A phenylalanine set in a loop between a valine and a proline is the most distinctive residue of this site, which also includes a run of aspartates and several strands. The target is an OmpR/PhoB-type domain-containing protein from Enterobacterales, possibly a single domain of it, and the binder is a nanobody. All structures and binding effects described here are computed, and none has been measured.

Target sequence: MENGLFGFIIDDDIQFDIANKRLTRISAVFPERSMIVGAVALNDVMVRFLKCLLTRVSKGEHTVSKETFLKEVWEDHNLVASSQQLWKTIRELKFKLTSIGLNQDFIINVGKVGYSLKIHTVTPLFYRLIS

Starting nanobody: QVQLVESGGGLVQAGGSLRLSCAASGFTGIILLMGWYRQAPGKEREFVAAIGVRSGRTYYADSVKGRFTISRDNAKNTVYLQMNSLKPEDTAVYYCAVLELGPENLTEFKTYWGQGTQVTVSS

Predicted starting complex, target first:
């Protein structure tokens, strides 16, 4: 059983902290002390969306279907799901991502099929894997 | 305890080459980036090069692109800086730097610095 997933590292400089609902970007240029270029808070829906996307991408999926997001982000949490809610969530998330320096194409709309991540290295972080 | 041990500095004629190394030990967290900064007398410490431990991506200051190559030994936490076509302007103390994410959560970033190794490029 995979217990203790607490976040993801994207490439070398973006961290996603699930429990604290935060994305943080660290300078690609080494600072003399740790240097956070930016940080954004996420709401619960955004956290679930990113977790769904990054988990599947880290396992080798290229595109995650709209239906998967509607189920995992809303329906599994006893919320009514719609394509409009999904679109709004992605739009708002994209604005937050640009505030920490990620391009609008970080999350790619694959027609009406689903969404994918632009090519990046995604590393899941587990408490037990550290020990 | 964390240790960064630099080696490979020295005196070299312009146009020559040097290879720096930095061996990192004693880390209990995740090493994200390893790299090099340099500081010439009277100047601010400046970025030279870095490599992403997990991604393998390399980063270079514009002033060294095409001349310096950063690499890493996958079996060890050792980073290398191959410096070719050296110029007198490259004269500086070169510092190894390591960015660590703490072992149990994402709120602990720490940068570790070596003691530095002198590189002197004579004309």
């Amino acid at each position: 059983m995979e217990n203790g997933l607490f976040g993801f590292i994207i490439d070398d400089d973006i961290q996603f902290d699930i429990a604290n609902k935060r994305l943080t970007r660290i300078s690609a240029v080494f600072p003399e002390r740790s240097m956070i270029v930016g940080a954004v808070a996420l709401n619960d829906v955004m956290v679930r969306f990113l977790k769904c996307l990054l988990t599947r991408v880290s396992k080798g999926e290229h595109t995650v279907s709209k239906e998967t997001f509607l189920k995992e982000v809303w329906e599994d949490h006893n919320l009514v799901a719609s394509s409009q809610q999904l679109w709004k969530t992605i739009r708002e998330l994209k604005f937050k991502l640009t505030s920490i320096g990620l391009n609008q194409d970080f999350i790619i709309n694959v027609g009406k099929v689903g969404y994918s991540l632009k090519i990046h290295t995604v590393t899941p972080l587990f408490y037990r894997l550290i020990s | 305890q964390v240790q960064l041990v630099e080696s490979g500095g020295g005196l070299v004629q312009a146009g020559g080459s040097l290879r720096l190394s930095c061996a990192a030990s004693g880390f209990t967290g995740i090493i994200l980036l390893m790299g090099w900064y340099r500081q010439a007398p009277g100047k601010e410490r400046e970025f030279v090069a870095a490599i992403g431990v997990r991604s393998g991506r390399t980063y270079y200051a514009d002033s060294v692109k095409g001349r310096f190559t950063i690499s890493r030994d996958n079996a060890k936490n050792t980073v290398y800086l191959q410096m070719n076509s050296l110029k007198p302007e490259d004269t500086a103390v070169y510092y190894c730097a390591v960015l660590e994410l703490g072992p149990e959560n994402l709120t602990e970033f720490k940068t570790y610095w070596g003691q530095g190794t002198q590189v002197t490029v004579s004309s």

Numbering is sequential along each chain and follows no antibody scheme. Each mutant is made from, and compared with, the template, meaning the best design so far.

## Mutant 1: F109Y

F109Y in CDR3 greatly improves predicted binding. Phe109 packs against the target's Gln15 and Ile26. Tyrosine keeps both contacts, hydrogen bonds to Gln15 and extends to Thr24, Met35 and Ile36. A ring with a polar tip probably suits this partly polar, partly hydrophobic patch. This mutant becomes the template.

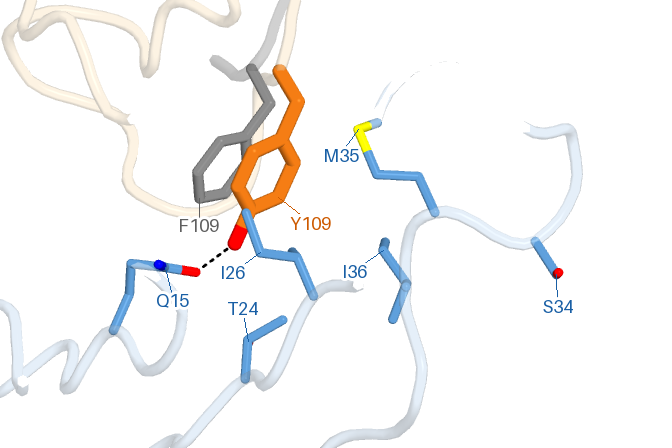
F109Y, with the old side chain in gray, the new one in orange and target residues, including Gln15, Ile26 and Met35, in blue. Each close-up shows one of several predicted models, with close polar atoms joined by dashes; only those that persist from model to model count as bonds in the text.

## Mutant 2: G52R

For G52R in CDR2, the predicted effect is strongly negative. Gly52 only grazes the target's Asp12, and with arginine the nanobody cannot be placed reliably. Despite the favorable charge, there may be no room for a long side chain.

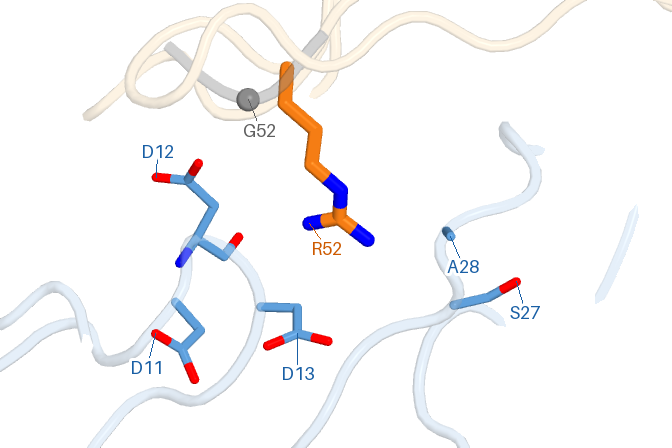
G52R near target Asp11, Asp12 and Asp13.

## Mutant 3: Y109W

Predicted affinity decreases with Y109W. Tryptophan still lies against the target's Gln15 and Ile26, but gives up the hydrogen bond and the contacts with Thr24, Met35 and Ile36. Its contacts resemble those of phenylalanine, suggesting that tyrosine's hydroxyl and fit matter more than ring size.

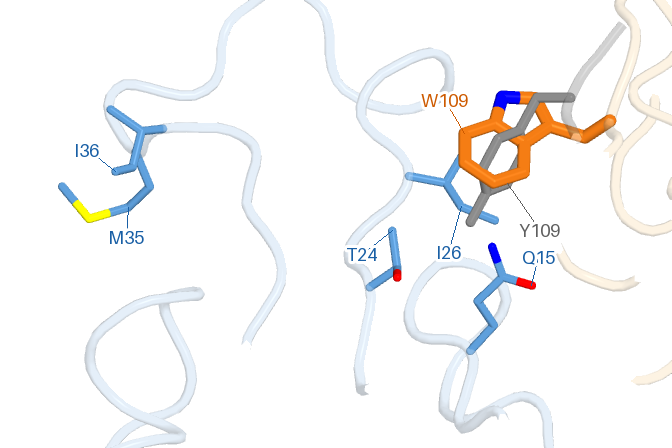
Y109W with target Gln15, Ile26 and Met35.

## Mutant 4: R57I

R57I in CDR2 is predicted to stabilize the complex. Arg57 forms a salt bridge with the target's Asp11, whereas isoleucine rests against His120. The binder's Arg54 gains a backbone hydrogen bond to Asp12, although its Tyr59 and Leu33 lose contacts with that residue. The salt bridge appears dispensable, and a compact side chain may let the loop settle better. The template now carries F109Y+R57I.

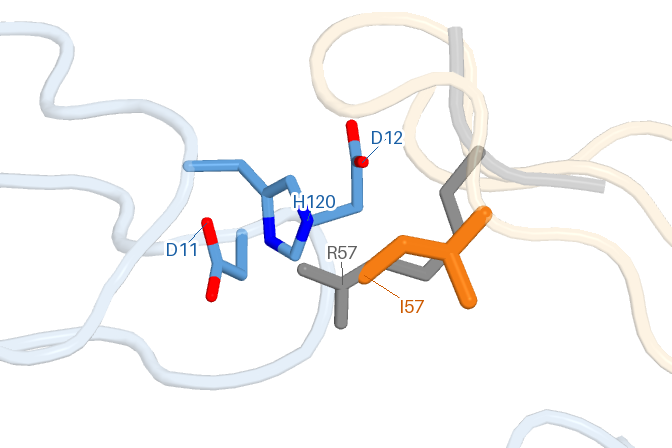
R57I beside target Asp11, Asp12 and His120.

## Mutant 5: S55D

S55D in CDR2 is predicted to impair binding severely. Ser55 touches the target's Asp11 and hydrogen bonds to Asp12 through both side chain and backbone. The mutant yields no dependable model of the complex, plausibly because a larger, negatively charged residue is forced against these aspartates.

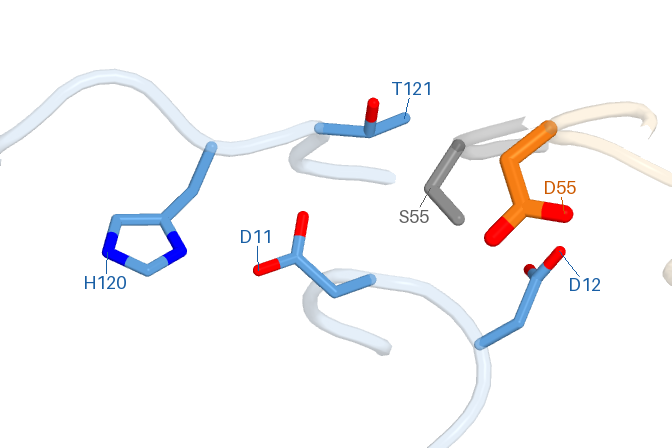
S55D next to target Asp11 and Asp12.

## Mutant 6: L99G

With L99G in CDR3, predicted binding is sharply reduced. Leu99 packs against the target's Phe30 and Met35, and with glycine the binding orientation becomes uncertain. Removing the side chain probably leaves a hydrophobic gap and may also loosen CDR3.

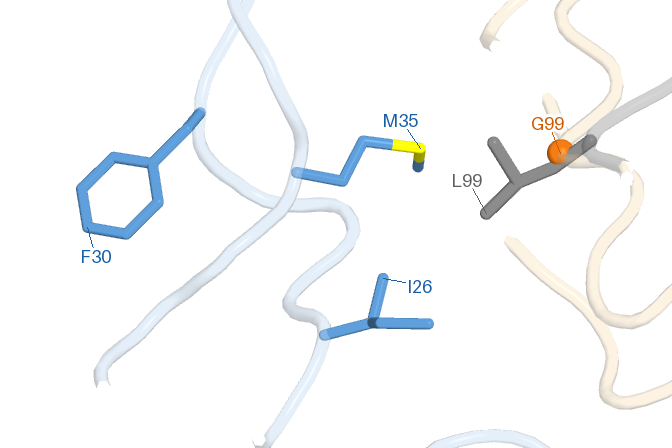
L99G with target Ile26, Phe30 and Met35.

## Mutant 7: L106A

The predicted effect of L106A in CDR3 is negative. Leu106 lies across the target's Phe6, Asp17 and Leu125. Alanine retains only the Phe6 contact and adds a backbone hydrogen bond to Gln15, while the binder's Tyr109 stops packing on Gln15. The smaller side chain likely buries less surface.

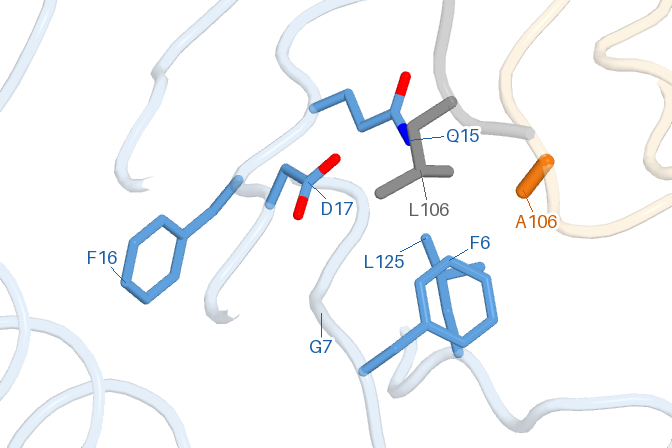
L106A with target Phe6, Gln15, Asp17 and Leu125.

## Mutant 8: L33K

L33K in CDR1 increases predicted affinity. Leu33 contacts the target's Ala28 and Phe30. Lysine keeps Phe30, reaches Asp12 and hydrogen bonds to the backbone of Ser27, so its length may let it span hydrophobic and polar surfaces. Elsewhere, the binder's Leu101 takes over the Leu125 contact from Leu106, which also leaves Asp17 and gains a backbone hydrogen bond to Gln15. The template becomes F109Y+R57I+L33K.

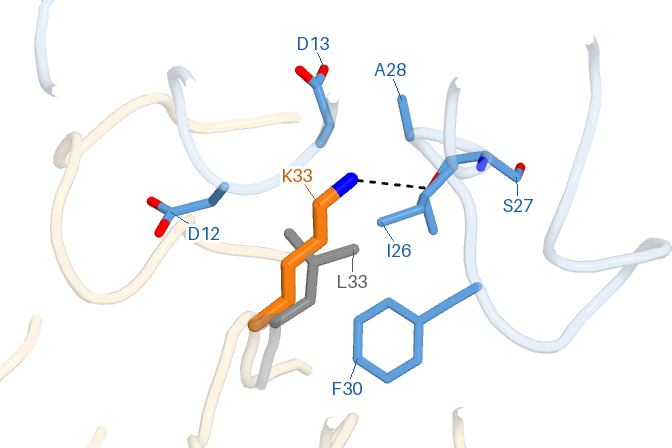
L33K among target Asp12, Ser27, Ala28 and Phe30.

## Mutant 9: T111N

T111N in CDR3 leaves predicted binding essentially unchanged. Thr111 sits against the target's Phe30 and Pro31, while asparagine hydrogen bonds to the Pro31 backbone and touches Met35. The exchange seems to be an even one, and threonine stays.

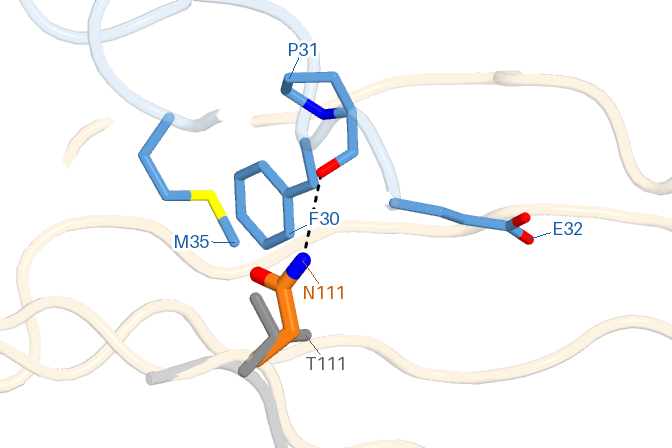
T111N near target Phe30, Pro31 and Met35.

## Mutant 10: K33P

K33P is predicted to destabilize the complex markedly. Proline keeps the contact with the target's Phe30 but reaches neither Asp12 nor Ser27, and its rigid ring may distort the end of CDR1. A new salt bridge from the binder's Arg54 to Asp12 does not compensate.

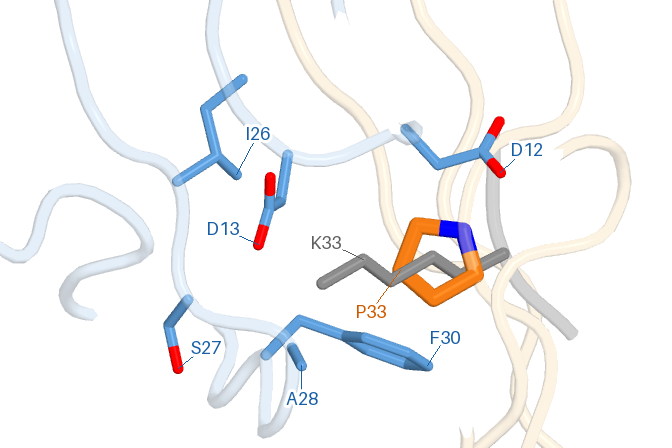
K33P with target Asp12, Ser27 and Phe30.

## Mutant 11: I30L

Predicted affinity is about the same with I30L in CDR1. Ile30 just brushes the target's Leu125, and leucine is equally marginal against Ile9, Thr123 and Leu125. Neither isomer appears to contribute much, and the template is retained.

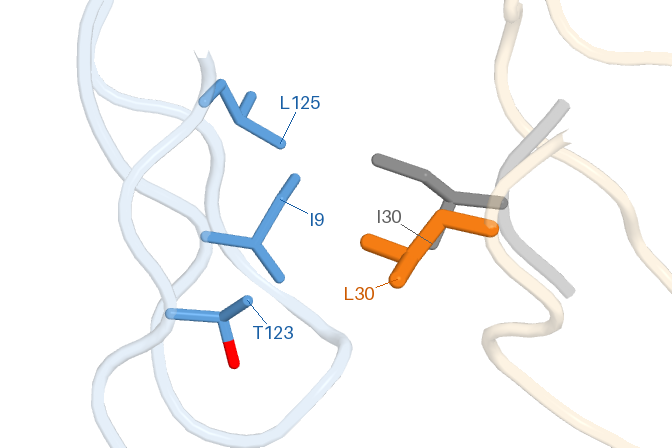
I30L near target Ile9, Thr123 and Leu125.

## Mutant 12: P103R

For P103R in CDR3, the predicted effect is neutral. Pro103 leans on the target's Arg128, and arginine maintains that contact while bringing like charges together. The contacts do not show why this is tolerated. The substitution is not adopted.

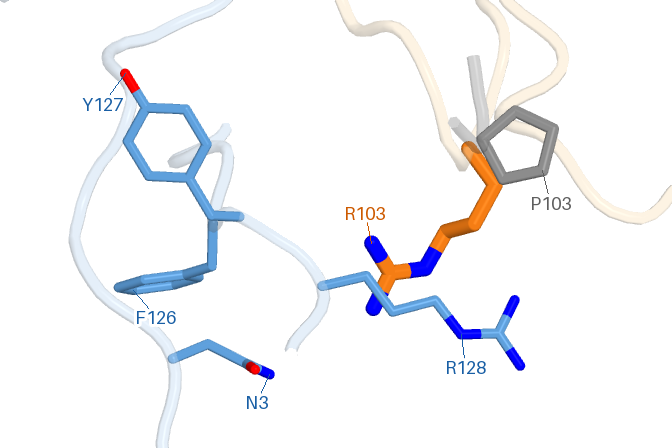
P103R beside target Tyr127 and Arg128.

## Mutant 13: R54N

R54N in CDR2 makes little difference to predicted binding. Asparagine trades the contacts of Arg54 with the target's Thr121 and Thr123 for packing and an added hydrogen bond at Asp12. The backbone hydrogen bond to Asp12 survives and may matter more than either side chain. Arginine stays.

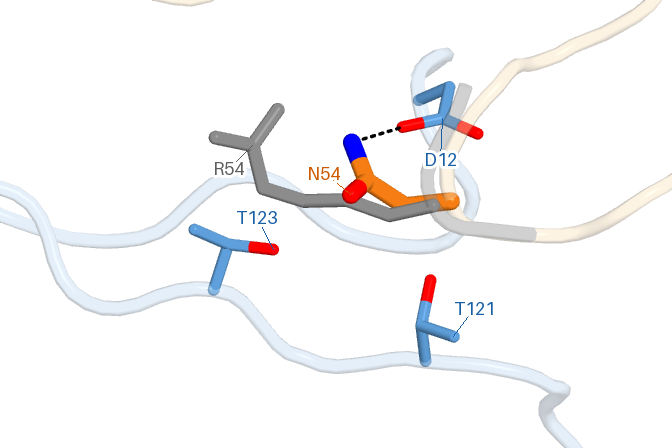
R54N with target Asp12, Thr121 and Thr123.

## Mutant 14: G56N

Predicted binding is unaffected by G56N in CDR2. Both residues make only glancing contact with the target's Asp12, so the added side chain probably faces solvent. The template keeps glycine.

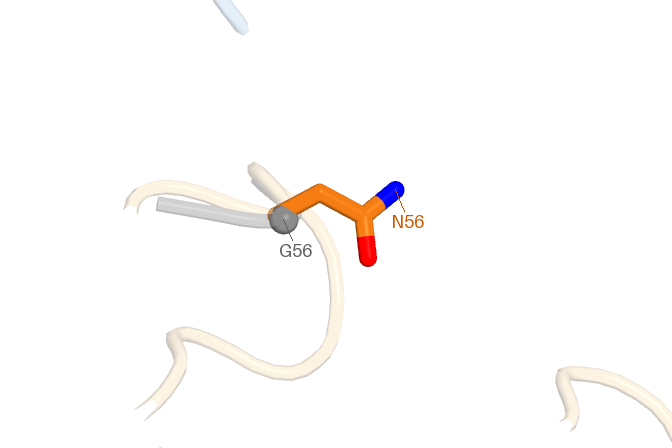
G56N, with no target residue close enough to be drawn.

## Mutant 15: K33Y

K33Y brings no clear change in predicted affinity. Tyrosine loses the hydrogen bond to the target's Ser27 but packs against Ile26 and Ala28 as well as Asp12 and Phe30. A positive charge thus seems unnecessary. Lysine and tyrosine both reach from Phe30 to Asp12, which proline and the replaced leucine in mutant 8 do not. Lysine is retained.

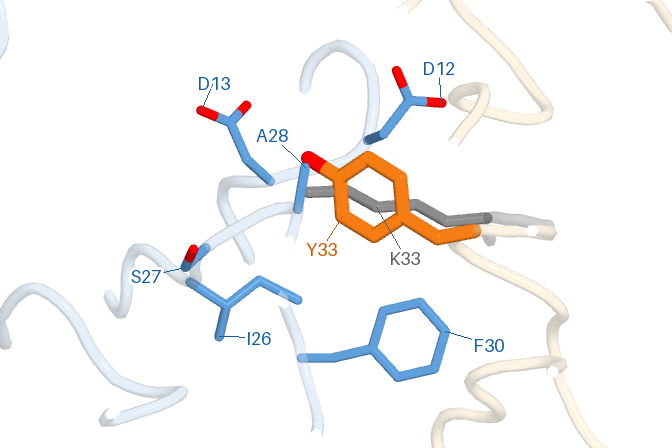
K33Y with target Asp12, Ile26, Ala28 and Phe30.

## Mutant 16: S55Y

With S55Y, predicted affinity decreases steeply. The close fit of Ser55 against the target's Asp11 and Asp12 gives way to a complex that cannot be modelled with confidence. Since neutral tyrosine fares as poorly as aspartate, charge alone cannot explain both results, and serine's small size and hydrogen bonding are probably what count.

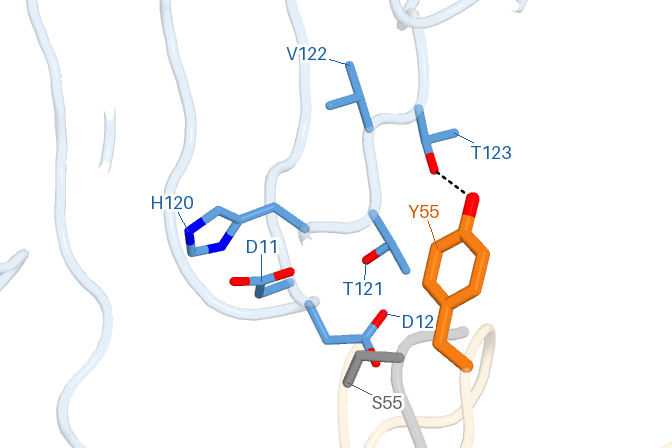
S55Y near target Asp11, Asp12 and His120.

## Final design and preferences of the target

The best design overall is L33K+R57I+F109Y. Its interface is modelled with confidence, and its predicted binding is greatly improved over the starting nanobody.

Final sequence: QVQLVESGGGLVQAGGSLRLSCAASGFTGIILKMGWYRQAPGKEREFVAAIGVRSGITYYADSVKGRFTISRDNAKNTVYLQMNSLKPEDTAVYYCAVLELGPENLTEYKTYWGQGTQVTVSS

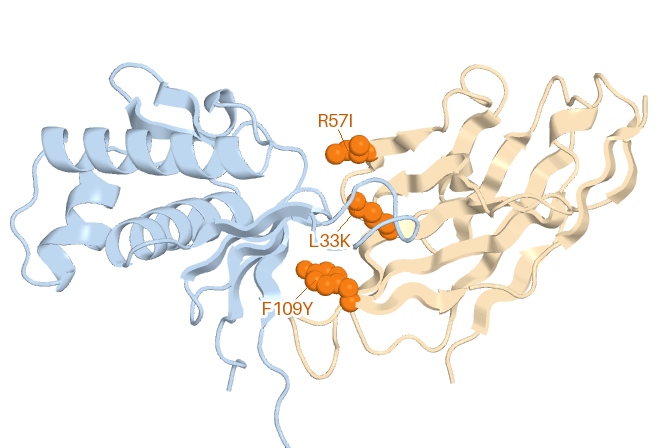
The final complex, with the target in pale blue, the binder in pale orange and side chains that differ from the start as orange spheres.

The predictions favor a binder that encloses the target's Phe30 in nonpolar surface. Binder Leu99 appears central to this, alongside Lys33, Thr111 and the untested Tyr37, Ala50 and Ala97. Position 33 does best with a long side chain, lysine or tyrosine, that also reaches the target's Asp12. In CDR3, the models prefer tyrosine at 109, hydrogen bonded to the target's Gln15 and packed against Ile26 and Met35, and leucine over alanine at 106, beside Phe6.

At the target's Asp11 and Asp12, the predictions favor close hydrogen bonding over added positive charge. The backbone of binder residues 53 to 55 engages Asp12, with glycine at 52, serine at 55 and isoleucine at 57. Binder positions 30, 54, 56, 103 and 111 each tolerate the substitution tried, without predicted gain. The models argue against arginine at 52, an acidic or bulky residue at 55, proline at 33, tryptophan at 109 and shortening the leucine at 99 or 106.